The target is the PhyR sigma2 domain-containing protein from Ensifer, possibly just one domain of it.

Target sequence: MKIETRATTVAEMVPELRAWAHSLRSSQKLADELVEDTLELAINDLDQIAPKADTRRWLYSLMVDIHSGRRKSRAAAARKLMRG

Starting nanobody, numbered sequentially along the chain: QVQLVESGGGSVQAGGSLRLSCAASGTISNIRTMGWFRQAPGKEREGVAALDRETGSTYYADSVKGRFTVSLDNAKNTVYLQMNSLKPEDTALYYCAATRLPPRFWEIPGFYDYWGQGTQVTVSA

The two are predicted to dock like this:
């Protein structure tokens, strides 16, 4: 079995993340921010998921959590501070 | 939109030095990580070096550690790659790339949103 890192898998899924974000947000700017927020948290948390976890399902649930406000990224927090 | 323009490539004999430049323009305020990649004919693009614009931290492939140095001139929005002790196996097309993401997986091309057109480096024996 070939050893692949989850980071490579996440990077390969970036086009899908963009499509998912557009289904959740109508504005291009807001969809792009959602992709960035999702990837930032994914990169930070990637080594904490179980080795056999479904990366695609995990990424989608993460994006939904960010979209609904259940989780916040560093980038989202920085945007809030700049705008007050 | 971010535009990246590389320069400084050329031909040099083994043991020589070159300095590559990558001038960034456009909406660059959110760019966190800038990286250098290279691709030799018939090979996959590989990460060479990267710099975290927020912390100043730098990262290098094992094959170039001690020989290459990445640096940033914030006033010019330009990232440099100083390449010393060049070897024929360093021959490649070198690309500058940028992303808003932190540098944890800096070597993976798929995380970079913006790419330059590349500058050729040729090192003869």
């Amino acid at each position: 079995m070939k050893i692949e890192t989850r980071a490579t898998t996440v990077a390969e899924m970036v086009p899908e993340l963009r499509a998912w974000a557009h289904s959740l947000r109508s504005s291009q700017k807001l969809a792009d921010e959602l992709v960035e927020d999702t990837l930032e948290l994914a990169i930070n948390d990637l080594d904490q998921i179980a080795p056999k976890a479904d990366t695609r399902r995990w990424l989608y649930s993460l994006m939904v959590d960010i979209h609904s406000g259940r989780r916040k990224s560093r980038a989202a927090a920085a945007r809030k501070l700049m705008r007050g | 939109q971010v535009q990246l323009v590389e320069s400084g490539g050329g031909s040099v004999q083994a043991g020589g030095s070159l300095r590559l430049s990558c001038a960034a323009s456009g909406t660059i305020s959110n760019i966190r990580t800038m990286g250098w990649f290279r691709q030799a004919p018939g090979k996959e693009r590989e990460g060479v070096a990267a710099l975290d614009r927020e912390t100043g931290s730098t990262y290098y492939a094992d094959s170039v550690k001690g020989r290459f140095t990445v640096s940033l001139d914030n006033a010019k929005n330009t990232v440099y790659l100083q390449m010393n002790s060049l070897k024929p196996e360093d021959t490649a097309l070198y690309y500058c790339a940028a992303t808003r993401l932190p540098p944890r997986f800096w070597e993976i091309p798929g995380f970079y949103d913006y790419w330059g057109q590349g500058t050729q480096v040729t090192v003869s024996a």

All structures and outcomes here were computed, not measured, with each substitution's effect inferred from the predicted interface.

## Variant 1: positions 102 and 111

With asparagine in place of Pro102 and tyrosine in place of Phe111, both in CDR3, the binder underperformed the starting design in silico. Phe111 had rested against a nonpolar helical patch of the target: Ala7, Val10, Ala11 and Ile43. In the variant's shifted pose, Tyr111 lay against target Leu39 instead. Asn102 made a backbone hydrogen bond with target Glu36, while binder Arg100 traded its salt bridge to that glutamate for one to target Asp32. The added hydroxyl may have suited the patch poorly, though losing the proline could also have reshaped the loop.

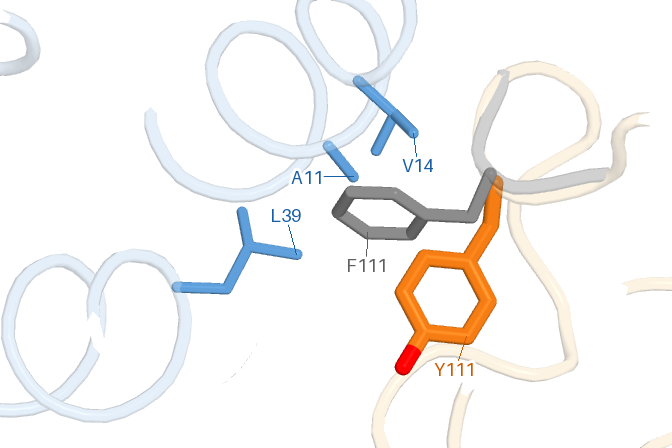
Tyrosine (orange) in place of Phe111 (gray), with the old binder laid onto the new pose and target Ala11, Val14 and Leu39 in blue. Throughout, dashed lines are the polar contacts of just the one model drawn; the text goes by what most predictions agree on, which may be fewer bonds.

## Variant 2: positions 111 and 113

Leucine in place of Phe111 and alanine in place of Asp113 gave a predicted gain over the starting design. The smaller leucine still packed against target Ala11 and Ile43, and Ala113 gave up a salt bridge to target Arg18. Binder Arg104 lost its hydrogen bonds to the target backbone, but binder Arg100 gained salt bridges to target Asp37 and Glu40, despite nearing target Arg79. Removing a negative charge near this acidic stretch plausibly helped. This variant became the parent.

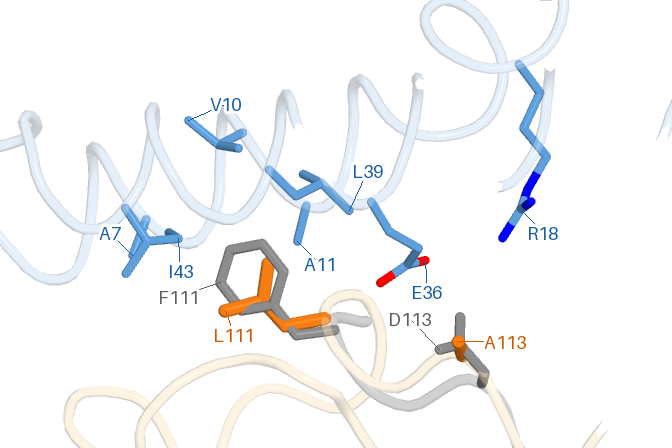
Leucine in place of Phe111 and alanine in place of Asp113, with target Ala11, Arg18, Glu36 and Ile43.

## Variant 3: positions 105 and 111

Histidine in place of Phe105 and valine in place of Leu111 were together predicted to be very harmful. The parent's Phe105 sat among target Ile3, Glu4, Ala7, Ile43 and Leu46, whereas the variant could not be placed reliably. A more polar ring and a shorter side chain probably covered this largely hydrophobic surface less well.

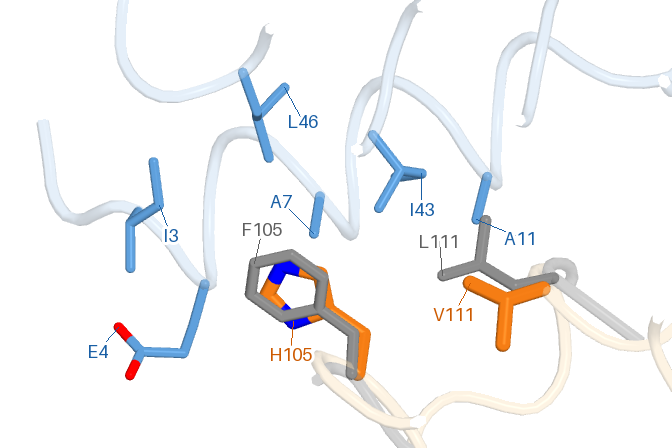
Histidine in place of Phe105 and valine in place of Leu111, overlaid on the parent's pose by target Ala7, Ala11, Ile43 and Leu46.

## Variant 4: positions 30 and 107

With arginine in place of Asn30 in CDR1 and glutamine in place of Glu107 in CDR3, the binder was predicted to bind more tightly than the parent. Asn30 had lacked a consistent partner, but Arg30 formed a salt bridge with target Asp37, although it also lay near the positive target Arg79. Position 107 made no lasting contact before or after. Both substitutions made the binder more positive, so either may have helped against the acidic surface. Both were carried into the new parent.

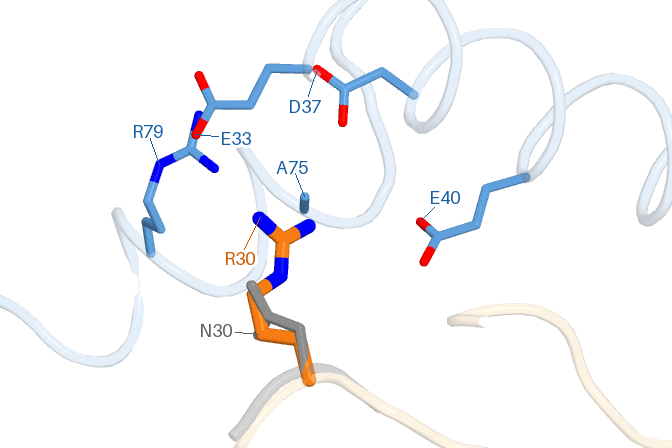
Arginine in place of Asn30, with target Glu33, Asp37, Glu40 and Arg79.

## Variant 5: positions 105 and 108

Tyrosine in place of Phe105 and serine in place of Ile108 brought a large predicted loss. Both original side chains had packed against target Ala7, and no dependable binding mode emerged without them. Hydroxyl groups are costly to bury without hydrogen-bond partners, which may explain the result.

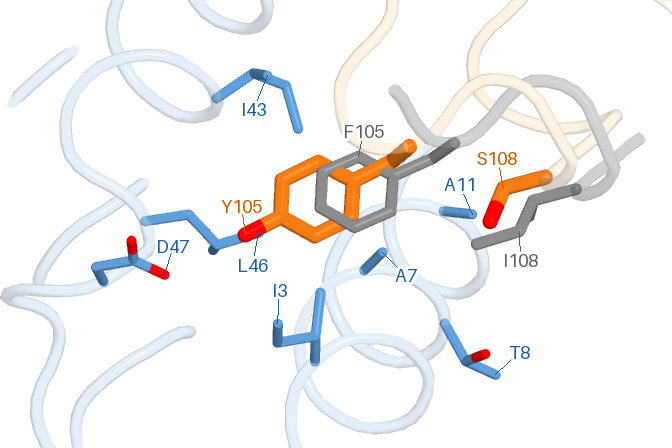
Tyrosine in place of Phe105 and serine in place of Ile108, with target Ile3, Ala7, Ile43 and Leu46.

## Variant 6: positions 30 and 111

A variant with glutamine in place of Arg30 and proline in place of Leu111 greatly underperformed the parent in silico. Its position on the target was uncertain. Glutamine lacks the charge for the salt bridge to target Asp37, and proline may have distorted CDR3 where leucine had met target Ala11 and Ile43.

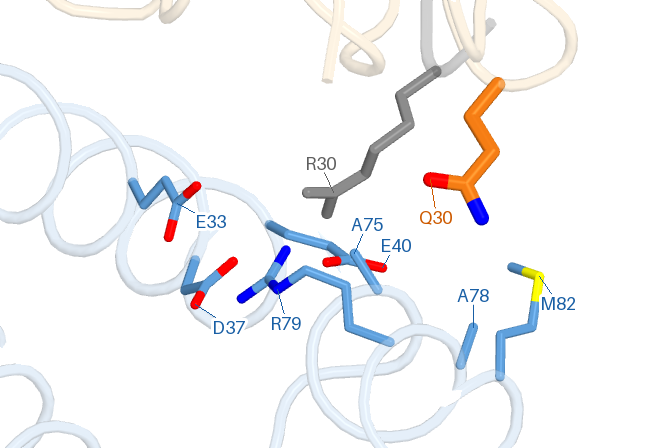
Glutamine in place of Arg30, with target Glu33, Asp37, Glu40 and Arg79.

## Variant 7: positions 111 and 113

Phenylalanine in place of Leu111 and arginine in place of Ala113 were predicted to be harmless as a pair, roughly matching the parent. The ring regained target Ala7 and Val10, and Arg113 formed salt bridges with target Asp32 and Glu36. However, Arg113 also lay against target Arg18, where repulsion may have offset the added contacts. The parent was kept.

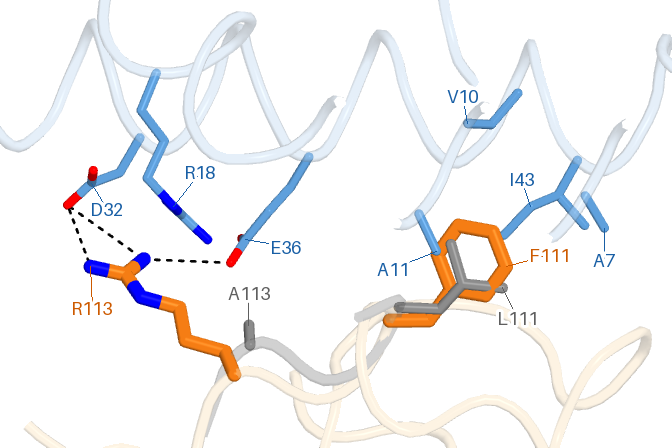
Phenylalanine in place of Leu111 and arginine in place of Ala113, with target Ala7, Val10, Arg18, Asp32 and Glu36.

## Variant 8: positions 30 and 105

With tyrosine in place of both Arg30 and Phe105, the binder was predicted to bind much more weakly. Tyr30 found nothing to replace the salt bridge to target Asp37. Tyr105 stayed against target Ala7, Ile43 and Leu46 but lost the packing on Ile3 and Glu4. Either the missing charge or the poorer ring fit could have been responsible.

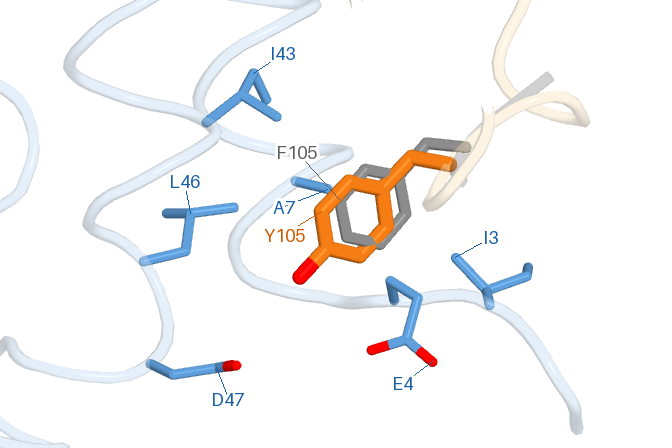
Tyrosine in place of Phe105, with target Ile3, Glu4, Ala7, Ile43 and Leu46.

## Variant 9: positions 30 and 104

Asparagine in place of Arg30 and glycine in place of Arg104 produced a steep predicted loss. The arginines had paired with target Asp37 and Asp47, respectively, and neither replacement held a contact. This suggests that charge pairing along the acidic helix mattered, although glycine may also have loosened CDR3.

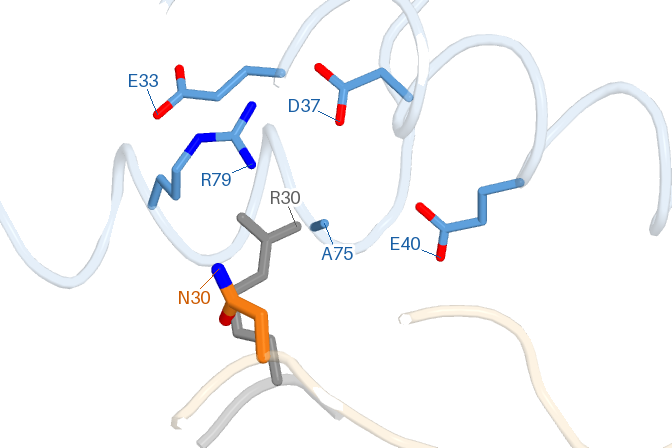
Asparagine in place of Arg30, with target Glu33, Asp37, Glu40 and Arg79.

## Variant 10: positions 105 and 111

Carrying valine in place of Phe105 and phenylalanine in place of Leu111, the binder underperformed by a wide margin in silico. Val105 reached target Ala7 and Ile43 but not Ile3, Glu4 or Leu46. Binder Arg100 also switched from target Asp37 and Glu40 to Glu36. Phe111 made the same contacts as in variant 7, where it was tolerated alongside Arg113, so the small valine is the likelier cause.

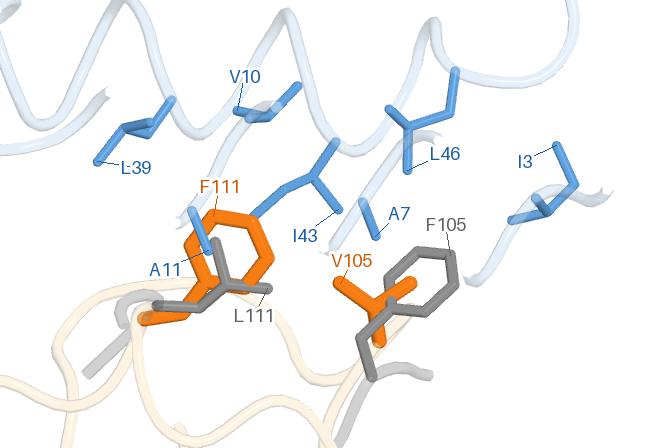
Valine in place of Phe105 and phenylalanine in place of Leu111, with target Ile3, Ala7, Val10, Ile43 and Leu46.

## Variant 11: positions 104 and 110

Combining histidine in place of Arg104 with tyrosine in place of Gly110 was predicted to be strongly harmful. The modelled complex was too uncertain to read contacts from. Histidine, shorter and mostly neutral, would be a poor salt-bridge partner for target Asp47. Tyrosine may also have been too bulky where Gly110 had only grazed target Ala11 and Val14.

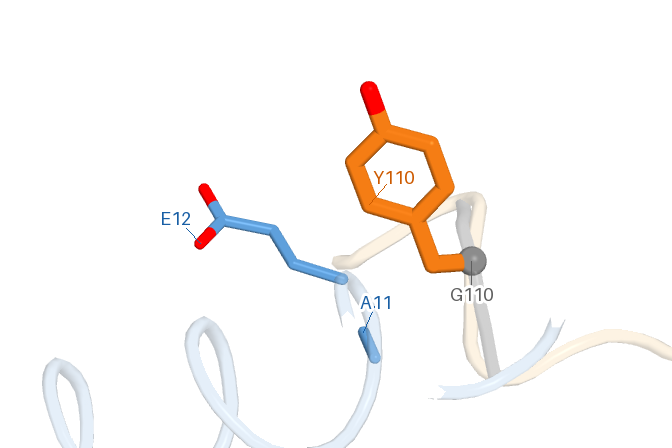
Tyrosine in place of Gly110, overlaid on the parent's pose by target Ala11 and Glu12.

## Variant 12: positions 101 and 110

Aspartate in place of Leu101 and proline in place of Gly110 led to far weaker predicted binding, with no well-defined complex. Leu101 had lain across target Leu39, Glu40 and Ile43. Aspartate there would remove hydrophobic packing and set one acid beside another, while proline may have prevented a backbone shape that glycine allowed.

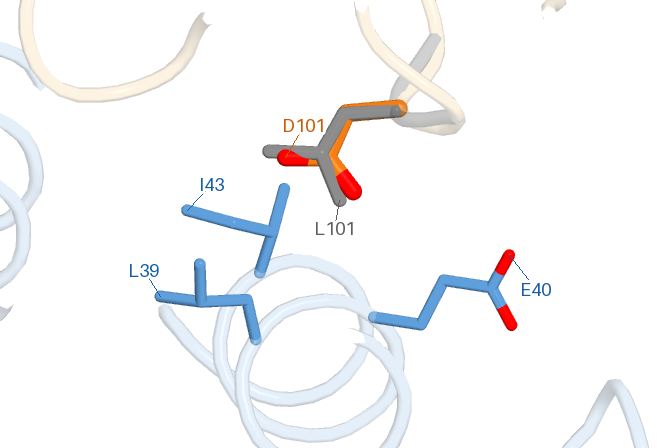
Aspartate in place of Leu101, overlaid on the parent's pose by target Leu39, Glu40 and Ile43.

## Variant 13: positions 100 and 108

Methionine in place of Arg100 and proline in place of Ile108 caused a large predicted loss. Met100 packed against target Glu40 but could not reproduce the salt bridges to it and Asp37. Pro108 lost the packing on target Ala7 and only brushed Thr8 and Ala11. A new salt bridge from binder Arg30 to target Glu36 was apparently too little compensation.

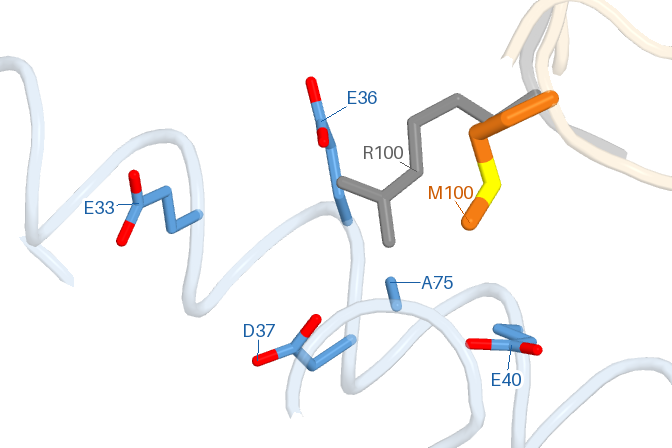
Methionine in place of Arg100, with target Glu36, Asp37 and Glu40.

## Variant 14: positions 100 and 108

With asparagine in place of Arg100 and tryptophan in place of Ile108, the variant heavily underperformed in silico and had no reliable placement. Asparagine could not supply the charge that had paired with target Asp37 and Glu40. Tryptophan, though hydrophobic, may have overfilled the space beside target Ala7.

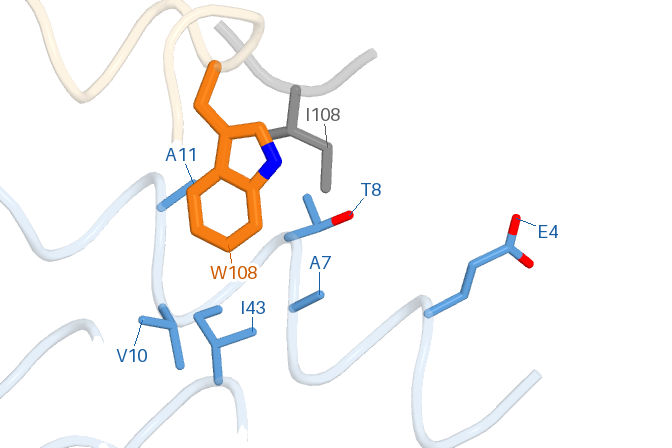
Tryptophan in place of Ile108, with target Glu4, Ala7, Thr8 and Ala11.

## Variant 15: positions 108 and 111

Lysine in place of Ile108 plus isoleucine in place of Leu111 was predicted to be very harmful, leaving the binding mode unresolved. Lysine would bring a charge to the nonpolar contact with target Ala7. That seems the more disruptive substitution, but isoleucine's different branching could also have upset packing on target Ala11 and Ile43.

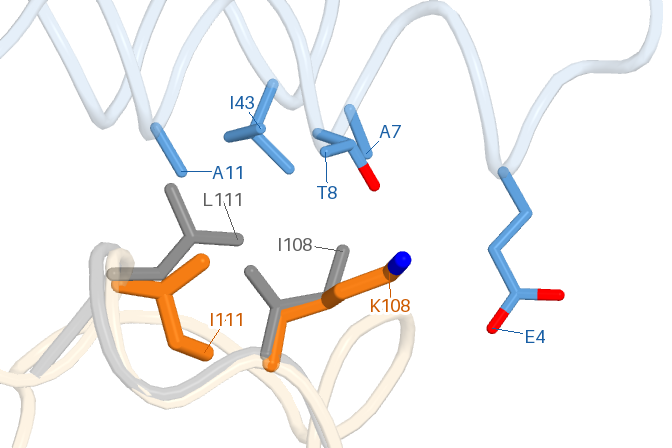
Lysine in place of Ile108 and isoleucine in place of Leu111, overlaid on the parent's pose by target Ala7, Ala11 and Ile43.

## Variant 16: positions 102 and 110

Given glycine in place of Pro102 and glutamate in place of Gly110, the binder was predicted to bind far more weakly. The contacts do not explain this. Position 102 still had no stable partner, Glu110 packed against target Ala11, and binder Arg100, Ala113 and Tyr114 gained interactions with target Glu36. The proline and glycine may have mattered mainly for loop shape.

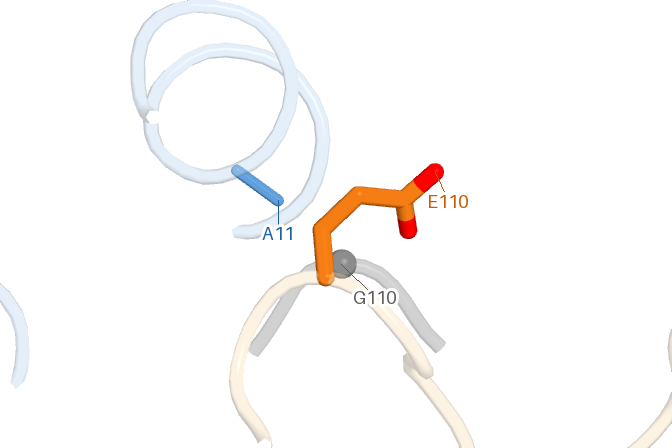
Glutamate in place of Gly110, with target Ala11.

## Variant 17: positions 30 and 105

Glutamate in place of Arg30 and aspartate in place of Phe105 resulted in a severe predicted loss, with no trustworthy arrangement of the two chains. In the parent's pose, Glu30 would probably repel target Asp37, and Asp105 would put a small charged group where the ring had covered target Ile3, Ile43 and Leu46.

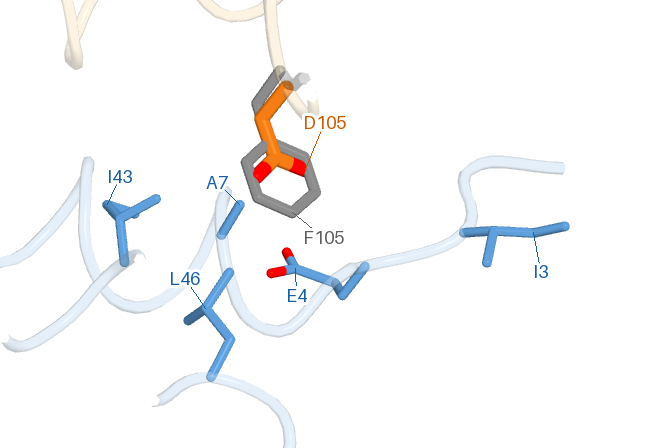
Aspartate in place of Phe105, with target Ile3, Glu4, Ala7, Ile43 and Leu46.

## What the predictions favor

The best design was variant 4, which far outperformed the starting nanobody in silico. It carried Leu111 and Ala113 from variant 2, plus Arg30 and Gln107.

Final sequence: QVQLVESGGGSVQAGGSLRLSCAASGTISRIRTMGWFRQAPGKEREGVAALDRETGSTYYADSVKGRFTVSLDNAKNTVYLQMNSLKPEDTALYYCAATRLPPRFWQIPGLYAYWGQGTQVTVSA

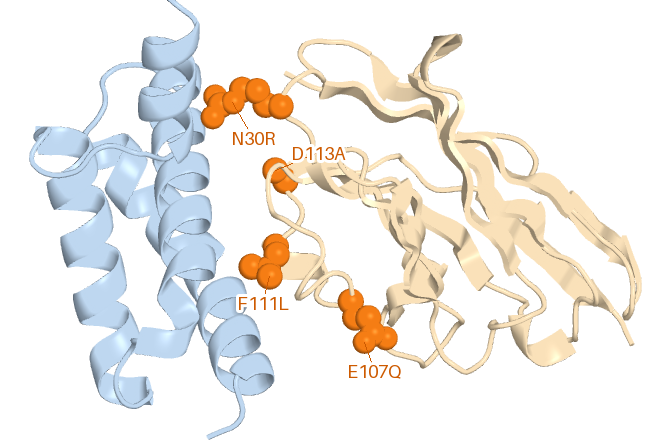
The final complex, with the target pale blue, the binder pale orange and side chains that differ from the start as orange spheres.

Substitutions always came in pairs, so each position's role is an inference. On the target's nonpolar surface around Ala7, Ala11, Leu39, Ile43 and Leu46, the predictions favor hydrophobic CDR3 side chains: phenylalanine at 105, leucine at 101, isoleucine at 108, and leucine or possibly phenylalanine at 111. Beside that patch, they favor arginines at binder positions 30, 100 and 104, which together pair with target Asp37, Glu40 and Asp47. They argue against removing those charges, shrinking Phe105, putting polar groups into the hydrophobic contacts, or disturbing CDR3 by adding prolines or replacing Pro102 and Gly110.